Interviewer: The target comes from a pentapeptide repeat-containing protein of Spiroplasma citri: MDLEDADLRDAKLQGTDLSFVDLQGTYLRWANLSFANLRDAKLQEAKLQDVEITRQQLDQLTVIEEEL

The starting binder is this antibody Fv: VH: QVQLLESGGKLVKPGGSLRLSCAASGFTFSDYGMIWIRQAPGKGLEWISYISLSGDTTIYADSLMGRFTISRDNAKNSLYLQMNSLRTEDTAVYYCARLLVLSLGDEPIVKDIYHWGQGTLVTVSS VL: DIVMTQSPLSLPVTPGEPASISCRSSQSLLLSNGYNLLEWYLQKPGQSPQLLIYLASYRNSGVPDRFSGSGSGTDFTLKISRVEAEDAGVYYCMQALDYPFTFGGGTKVEIK

The two are predicted to dock like this:
């Protein structure tokens, strides 16, 4: 599935299977990603400000080298 | 306001069975994974089980040796723990909790007030 | 399972004095993004545990700033700069890196 640059602000994605999904550049501000499967998802340049996640999901997110 | 209320704890003989309930209110129950934690009298805390939002995924501490089953009924906003083959070492206060969720702003912030339930006492004694 | 070792087991403290509690994990809790999956809880007498600190150093809402968490990897510390009577109870560290989540053995803080 390719959602590159999609507008998913405020999206209710909790518990969904997003594994291997292309989320590059996706607008995810305020989205609920908690409990979602993000294994191997592409999240480079995704806009993740104020997203909701579980603490273990921090390891599944793209490196926050520039404070996203 | 987020509330979790455990019930069903009582005195049970070794080898017996008991089902605990946890009633949830003040949040969308089906959006959260849930856990059970127990504490033997005068002892520390032990995480014992997790259940996913839909109930399709469950995880148990190895110490339970397959004797307990976690389940949920999202239509009734309720979490359950079925305990079988009870032993004296299962004597504890049992707490339910929803899994912690963070909001990733400038700093990670706990989304809601994070509360465990008040607990229900299970006593296993002959 | 990740083993969490807490010290001291008991900590009598005079009101107004500092307190320090140590927690050590059998493996690193540090994520590649720099966060540590370590939490501190306080259980006051007759109450359920309450979250004080998450991600090793972030105070939960409503927790006074006399509480501070520090450390990284395998060694963590909770400090109370000036202990008050309401701080009495048992403090637990917990790792949230891997299931089963595991707790330290607890540190009972008593006000003298």

Where do they meet?

Designer: All structures and outcomes here are computed, not measured. With each chain numbered sequentially, CDR-H3 pairs its backbone with the target strand from Asp50 to Thr54. Heavy-chain side chains also cover target loop residues Gln14, Ser34 and Phe35. The light chain meets the target helix carrying Arg55, Gln56, Leu58 and Asp59.

Interviewer: What does heavy-chain L100Y do in the first trial?

Designer: It gives a poorer predicted binder. This CDR-H3 leucine rests against target Arg55. A larger aromatic ring may not fit there, but the variant has no reliable pose to confirm that.

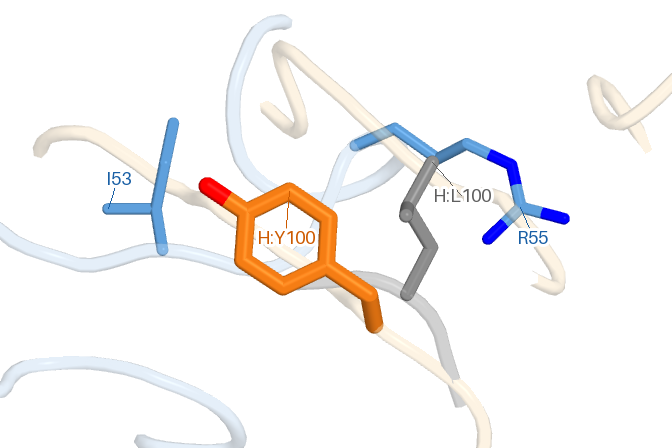
Heavy-chain L100Y is overlaid on the parent pose by target Ile53 and Arg55, with the old side chain gray, the new one orange and target residues blue. Only one of the repeated predictions is pictured each time, with dashes for its possible hydrogen bonds; the text counts only contacts that most of the models share.

Interviewer: And light-chain F101Y?

Designer: That is also a poorer predicted binder. The phenylalanine, in CDR-L3, lies against target Gln56. Tyrosine adds only a hydroxyl, and the modelled complex is too uncertain to explain the loss.

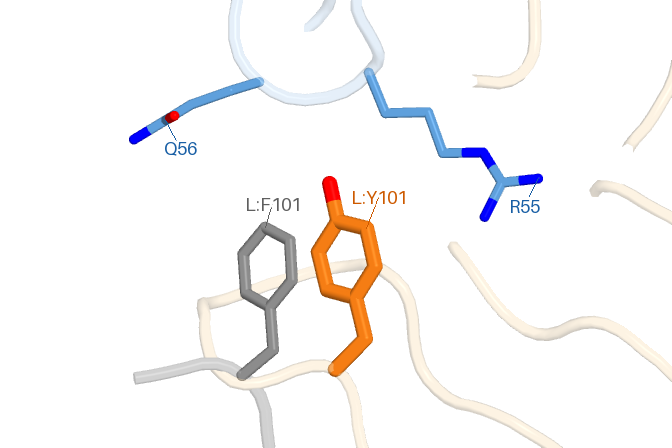
Light-chain F101Y is shown with target Arg55 and Gln56.

Interviewer: What about heavy-chain G33H?

Designer: The result is a poorer predicted binder. This CDR-H1 glycine just grazes target Phe35. Histidine could crowd the site or restrict the backbone, though its placement is unresolved.

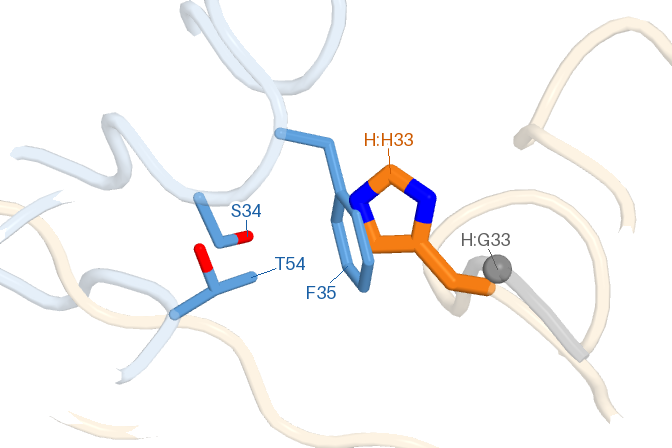
Heavy-chain G33H is overlaid on the parent pose near target Ser34, Phe35 and Thr54.

Interviewer: How does heavy-chain L53F/L102M fare with light-chain L37Q?

Designer: Together they make a poorer predicted binder. Heavy-chain Leu53 covers target Gln14 and Phe35, while heavy-chain Leu102 and light-chain Leu37 both touch target Arg55. The substitutions may disturb that packing, but without a dependable pose or separate trials, none can be singled out.

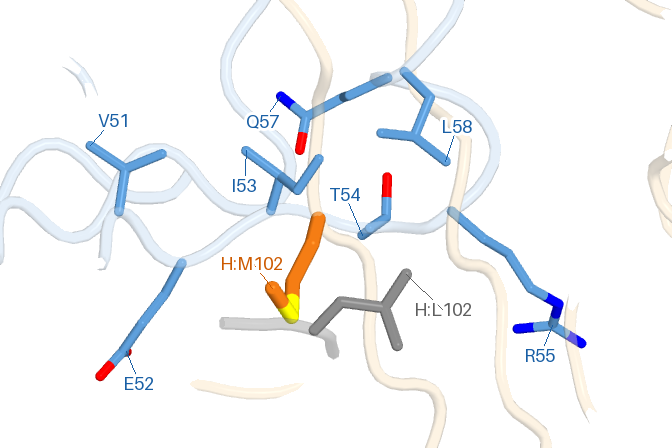
Heavy-chain L102M is overlaid on the parent pose near target Ile53, Arg55 and Leu58.

Interviewer: What happens with light-chain F101S?

Designer: It is a poorer predicted binder, so the starting design remains the parent sequence. Serine probably gives up the ring's packing against target Gln56, although the variant cannot be placed reliably.

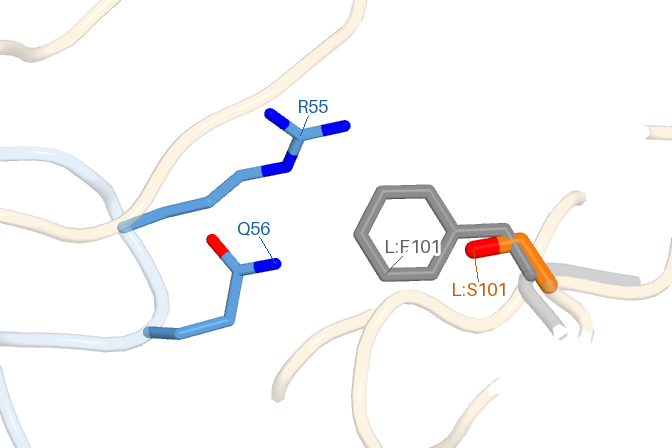
Light-chain F101S is overlaid on the parent pose beside target Arg55 and Gln56.

Interviewer: And heavy-chain L99E/D106K, both in CDR-H3?

Designer: This is a better predicted binder and becomes the parent sequence. Heavy-chain Leu99 touches target Phe35 and Thr54. Glutamate keeps the Phe35 contact and adds a salt bridge to target Arg55, which already pairs with light-chain Glu39. Heavy-chain Asp106 brushes target Gln49, whereas lysine finds no lasting partner. Elsewhere, light-chain Tyr99 gains packing against target Gln56, and heavy-chain Leu104 loses its contact with target Leu58. The salt bridge is a plausible cause, but neither substitution is tested alone.

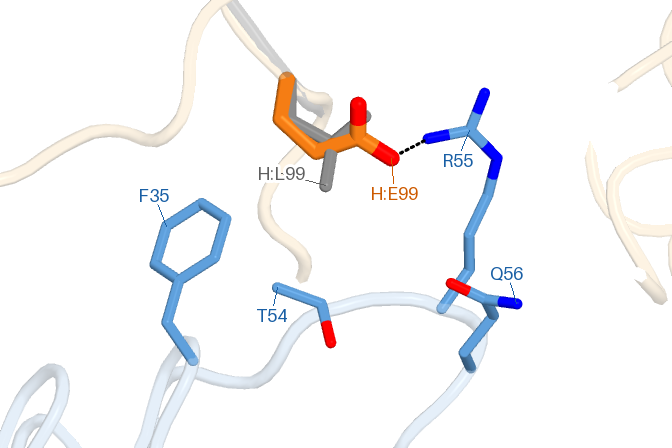
Heavy-chain L99E is shown with target Phe35, Thr54, Arg55 and Gln56.

Interviewer: What comes of heavy-chain S103L/L104T/G105S?

Designer: Predicted binding is about the same, so the parent sequence stays. Leucine at 103 leans on target Asp50 and Glu52, which serine only skims. Threonine at 104 keeps the backbone pairing and adds hydrogen bonds to the backbone of target Leu48, Asp50 and Val51, while its packing shifts from target Val51 to Val63. Position 105 remains marginal. The added polar contacts may merely repay the cost of shedding water.

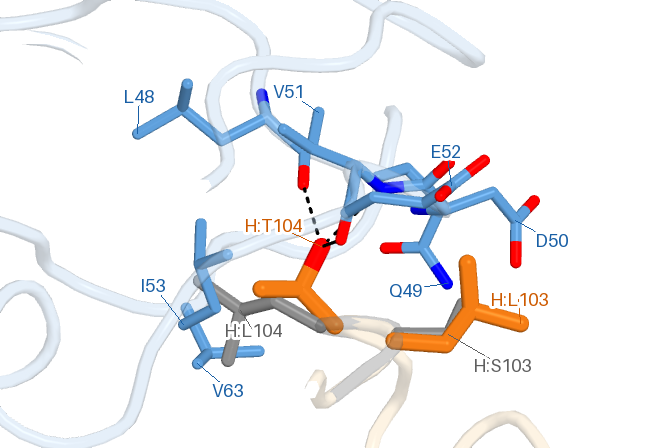
Heavy-chain S103L/L104T is shown with target Leu48 through Ile53 and Val63.

Interviewer: What about light-chain D98Q?

Designer: It is a comparable predicted binder and is not kept. Either side chain at this CDR-L3 position only brushes target Gln56, and neighboring light-chain Tyr99 loses a hydrogen bond to that residue.

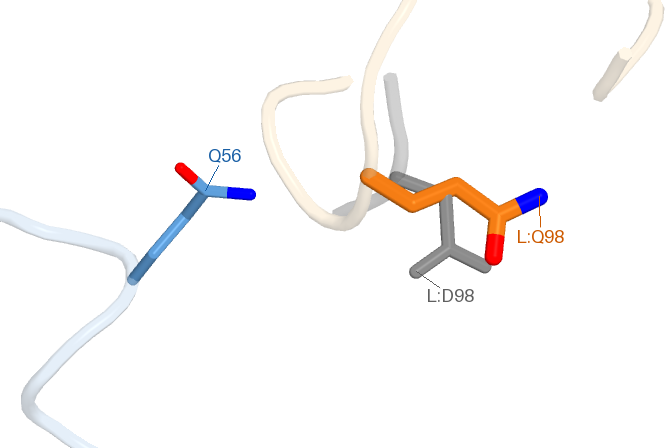
Light-chain D98Q is shown beside target Gln56.

Interviewer: And heavy-chain Y50E/G105P with light-chain D98E?

Designer: That trial yields a poorer predicted binder. The original residues make only glancing contact, with target Phe35, Asp50 and Gln56 respectively. Proline might distort CDR-H3 beside its strand pairing, but no trustworthy pose shows which substitution matters.

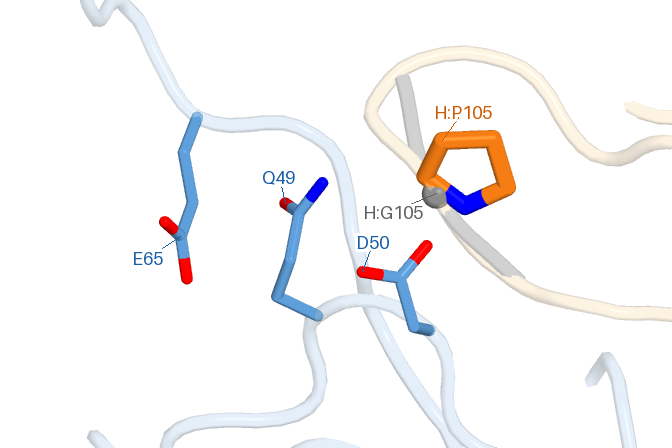
Heavy-chain G105P is shown with target Gln49, Asp50 and Glu65.

Interviewer: How does heavy-chain E107P do with light-chain Y58N/F101Y?

Designer: The combination is a better predicted binder, and all three substitutions carry forward. Heavy-chain position 107 and light-chain position 58 have no persistent target contact before or after. Light-chain Tyr101 packs against target Arg55 as well as Gln56, and target Gln56 trades a hydrogen bond with light-chain Tyr99 for one with the backbone of light-chain Ala96. Since F101Y alone is unfavorable in the starting design, either its effect depends on the surrounding sequence or its companions outweigh it.

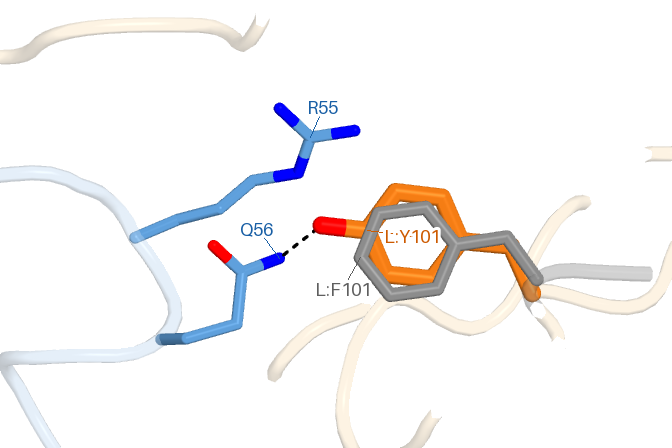
Light-chain F101Y is shown next to target Arg55 and Gln56.

Interviewer: What does light-chain D98Q do in this parent sequence?

Designer: Here it makes a better predicted binder and is kept. Glutamine lightly touches target Gln56, where aspartate now has no stable contact, but the hydrogen bond from light-chain Ala96 disappears. These contacts do not explain the gain, though the two D98Q trials show that background matters.

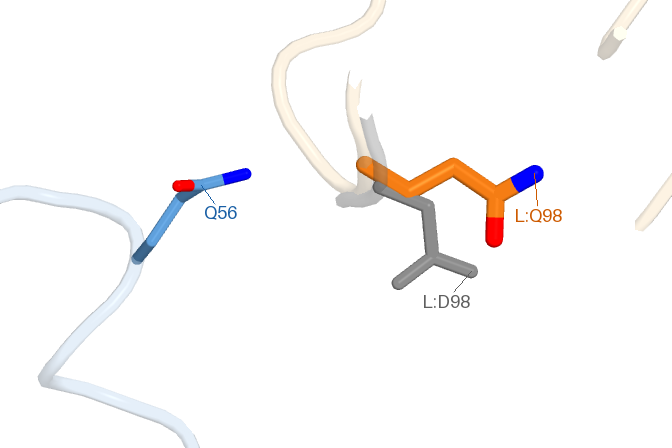
Light-chain D98Q is shown with target Gln56.

Interviewer: And heavy-chain V101K/L104N?

Designer: That is a far poorer predicted binder. Heavy-chain Val101 sits against target Ser34 and Phe35. Lysine gains a hydrogen bond to Ser34 and a salt bridge to target Glu52, but leaves Phe35. Asparagine at 104 retains leucine's strand contacts and adds a hydrogen bond to the backbone of target Leu48. Meanwhile, heavy-chain Asp112 approaches the like-charged target Glu52, heavy-chain Glu99 loses packing with target Thr54, and light-chain Tyr99 and Tyr101 lose packing with target Gln56, although that residue gains hydrogen bonds. Lost packing and repulsion seem to outweigh the new polar bonds.

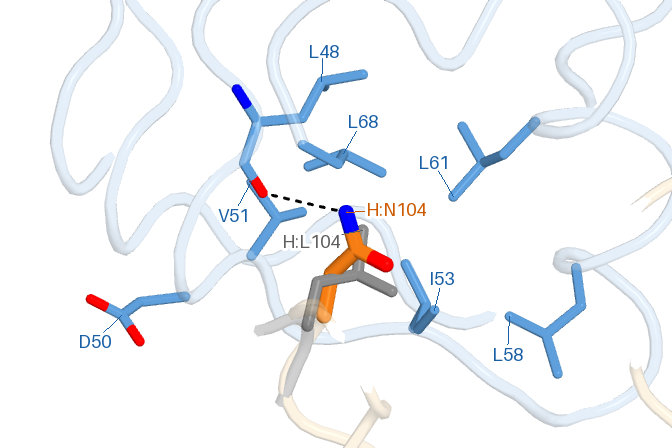
Heavy-chain L104N is shown among target residues including Leu48, Asp50, Val51 and Ile53.

Interviewer: What about heavy-chain T57S?

Designer: Predicted binding is essentially unchanged, and the parent sequence stands. Neither residue at this CDR-H2 position engages the target consistently.

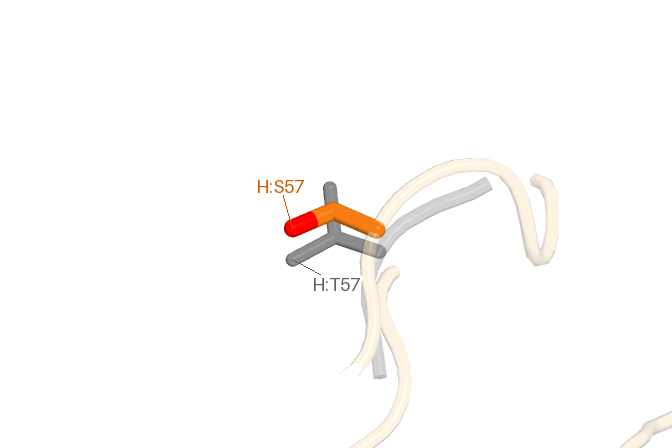
Heavy-chain T57S is shown with no target residue close enough to draw.

Interviewer: How does heavy-chain D31L/L53E/V101W fare?

Designer: A far poorer predicted binder results. Heavy-chain Asp31 hydrogen-bonds to target Gln14, and heavy-chain Leu53 and Val101 both contact target Phe35. Leucine's side chain cannot make that bond, glutamate brings charge to an aromatic surface, and tryptophan adds considerable bulk. Any could contribute, and the variant's pose is uncertain.

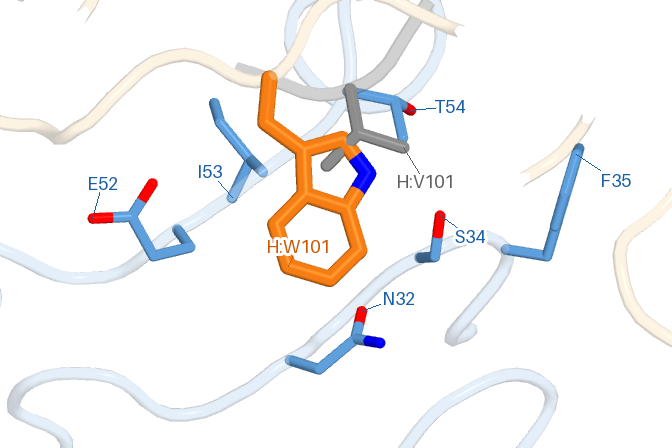
Heavy-chain V101W is shown near target residues including Ser34, Phe35 and Glu52.

Interviewer: And heavy-chain I113D?

Designer: It is a better predicted binder and becomes the parent sequence. Neither side chain holds a target contact, so the effect is probably indirect, perhaps through the shape of CDR-H3. Heavy-chain Leu102 now reaches target Leu58, and heavy-chain Lys106 hydrogen-bonds to the backbone of target Glu65, while light-chain Tyr99 loses its packing against target Gln56.

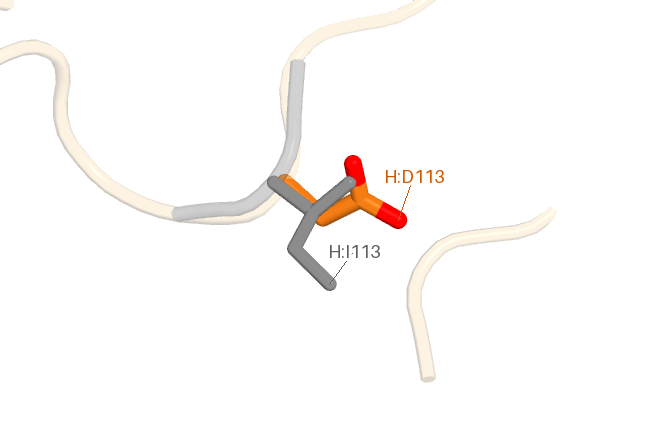
Heavy-chain I113D is shown with no target residue near enough to draw.

Interviewer: Which design is best overall?

Designer: The one carrying heavy-chain L99E/D106K/E107P/I113D and light-chain Y58N/D98Q/F101Y: VH: QVQLLESGGKLVKPGGSLRLSCAASGFTFSDYGMIWIRQAPGKGLEWISYISLSGDTTIYADSLMGRFTISRDNAKNSLYLQMNSLRTEDTAVYYCARELVLSLGKPPIVKDDYHWGQGTLVTVSS VL: DIVMTQSPLSLPVTPGEPASISCRSSQSLLLSNGYNLLEWYLQKPGQSPQLLIYLASNRNSGVPDRFSGSGSGTDFTLKISRVEAEDAGVYYCMQALQYPYTFGGGTKVEIK

It is a far better predicted binder than the start, with moderate confidence in its modelled interface.

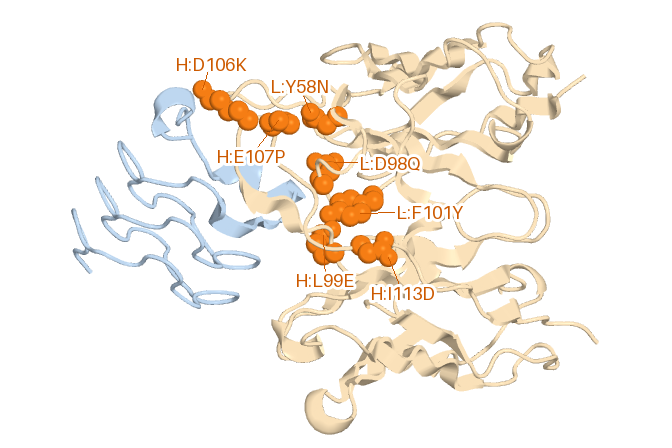
The final complex shows the target in pale blue, the binder in pale orange and side chains that differ from the start as orange spheres.

Interviewer: What does this target want from a binder?

Designer: The predictions favor backbone pairing from heavy-chain Leu102 and Leu104 to target Asp50, Val51 and Ile53, with heavy-chain Lys111 countering target Glu52. Around target Arg55, they favor the acidic heavy-chain Glu99 and light-chain Glu39, plus packing from heavy-chain Leu100 and light-chain Leu37. An aromatic ring at light-chain position 101 covers target Gln56, while light-chain Leu31, Tyr35 and Leu55 surround target Leu58.

At target Phe35, they favor modest hydrophobic side chains, heavy-chain Leu53 and Val101, with heavy-chain Asp31 bonding to target Gln14 nearby. They disfavor added bulk at heavy-chain positions 33 and 100, and serine at light-chain position 101. Charge or bulk at heavy-chain position 101 also looks risky, since both of the largest predicted losses involve that position, though always alongside other substitutions.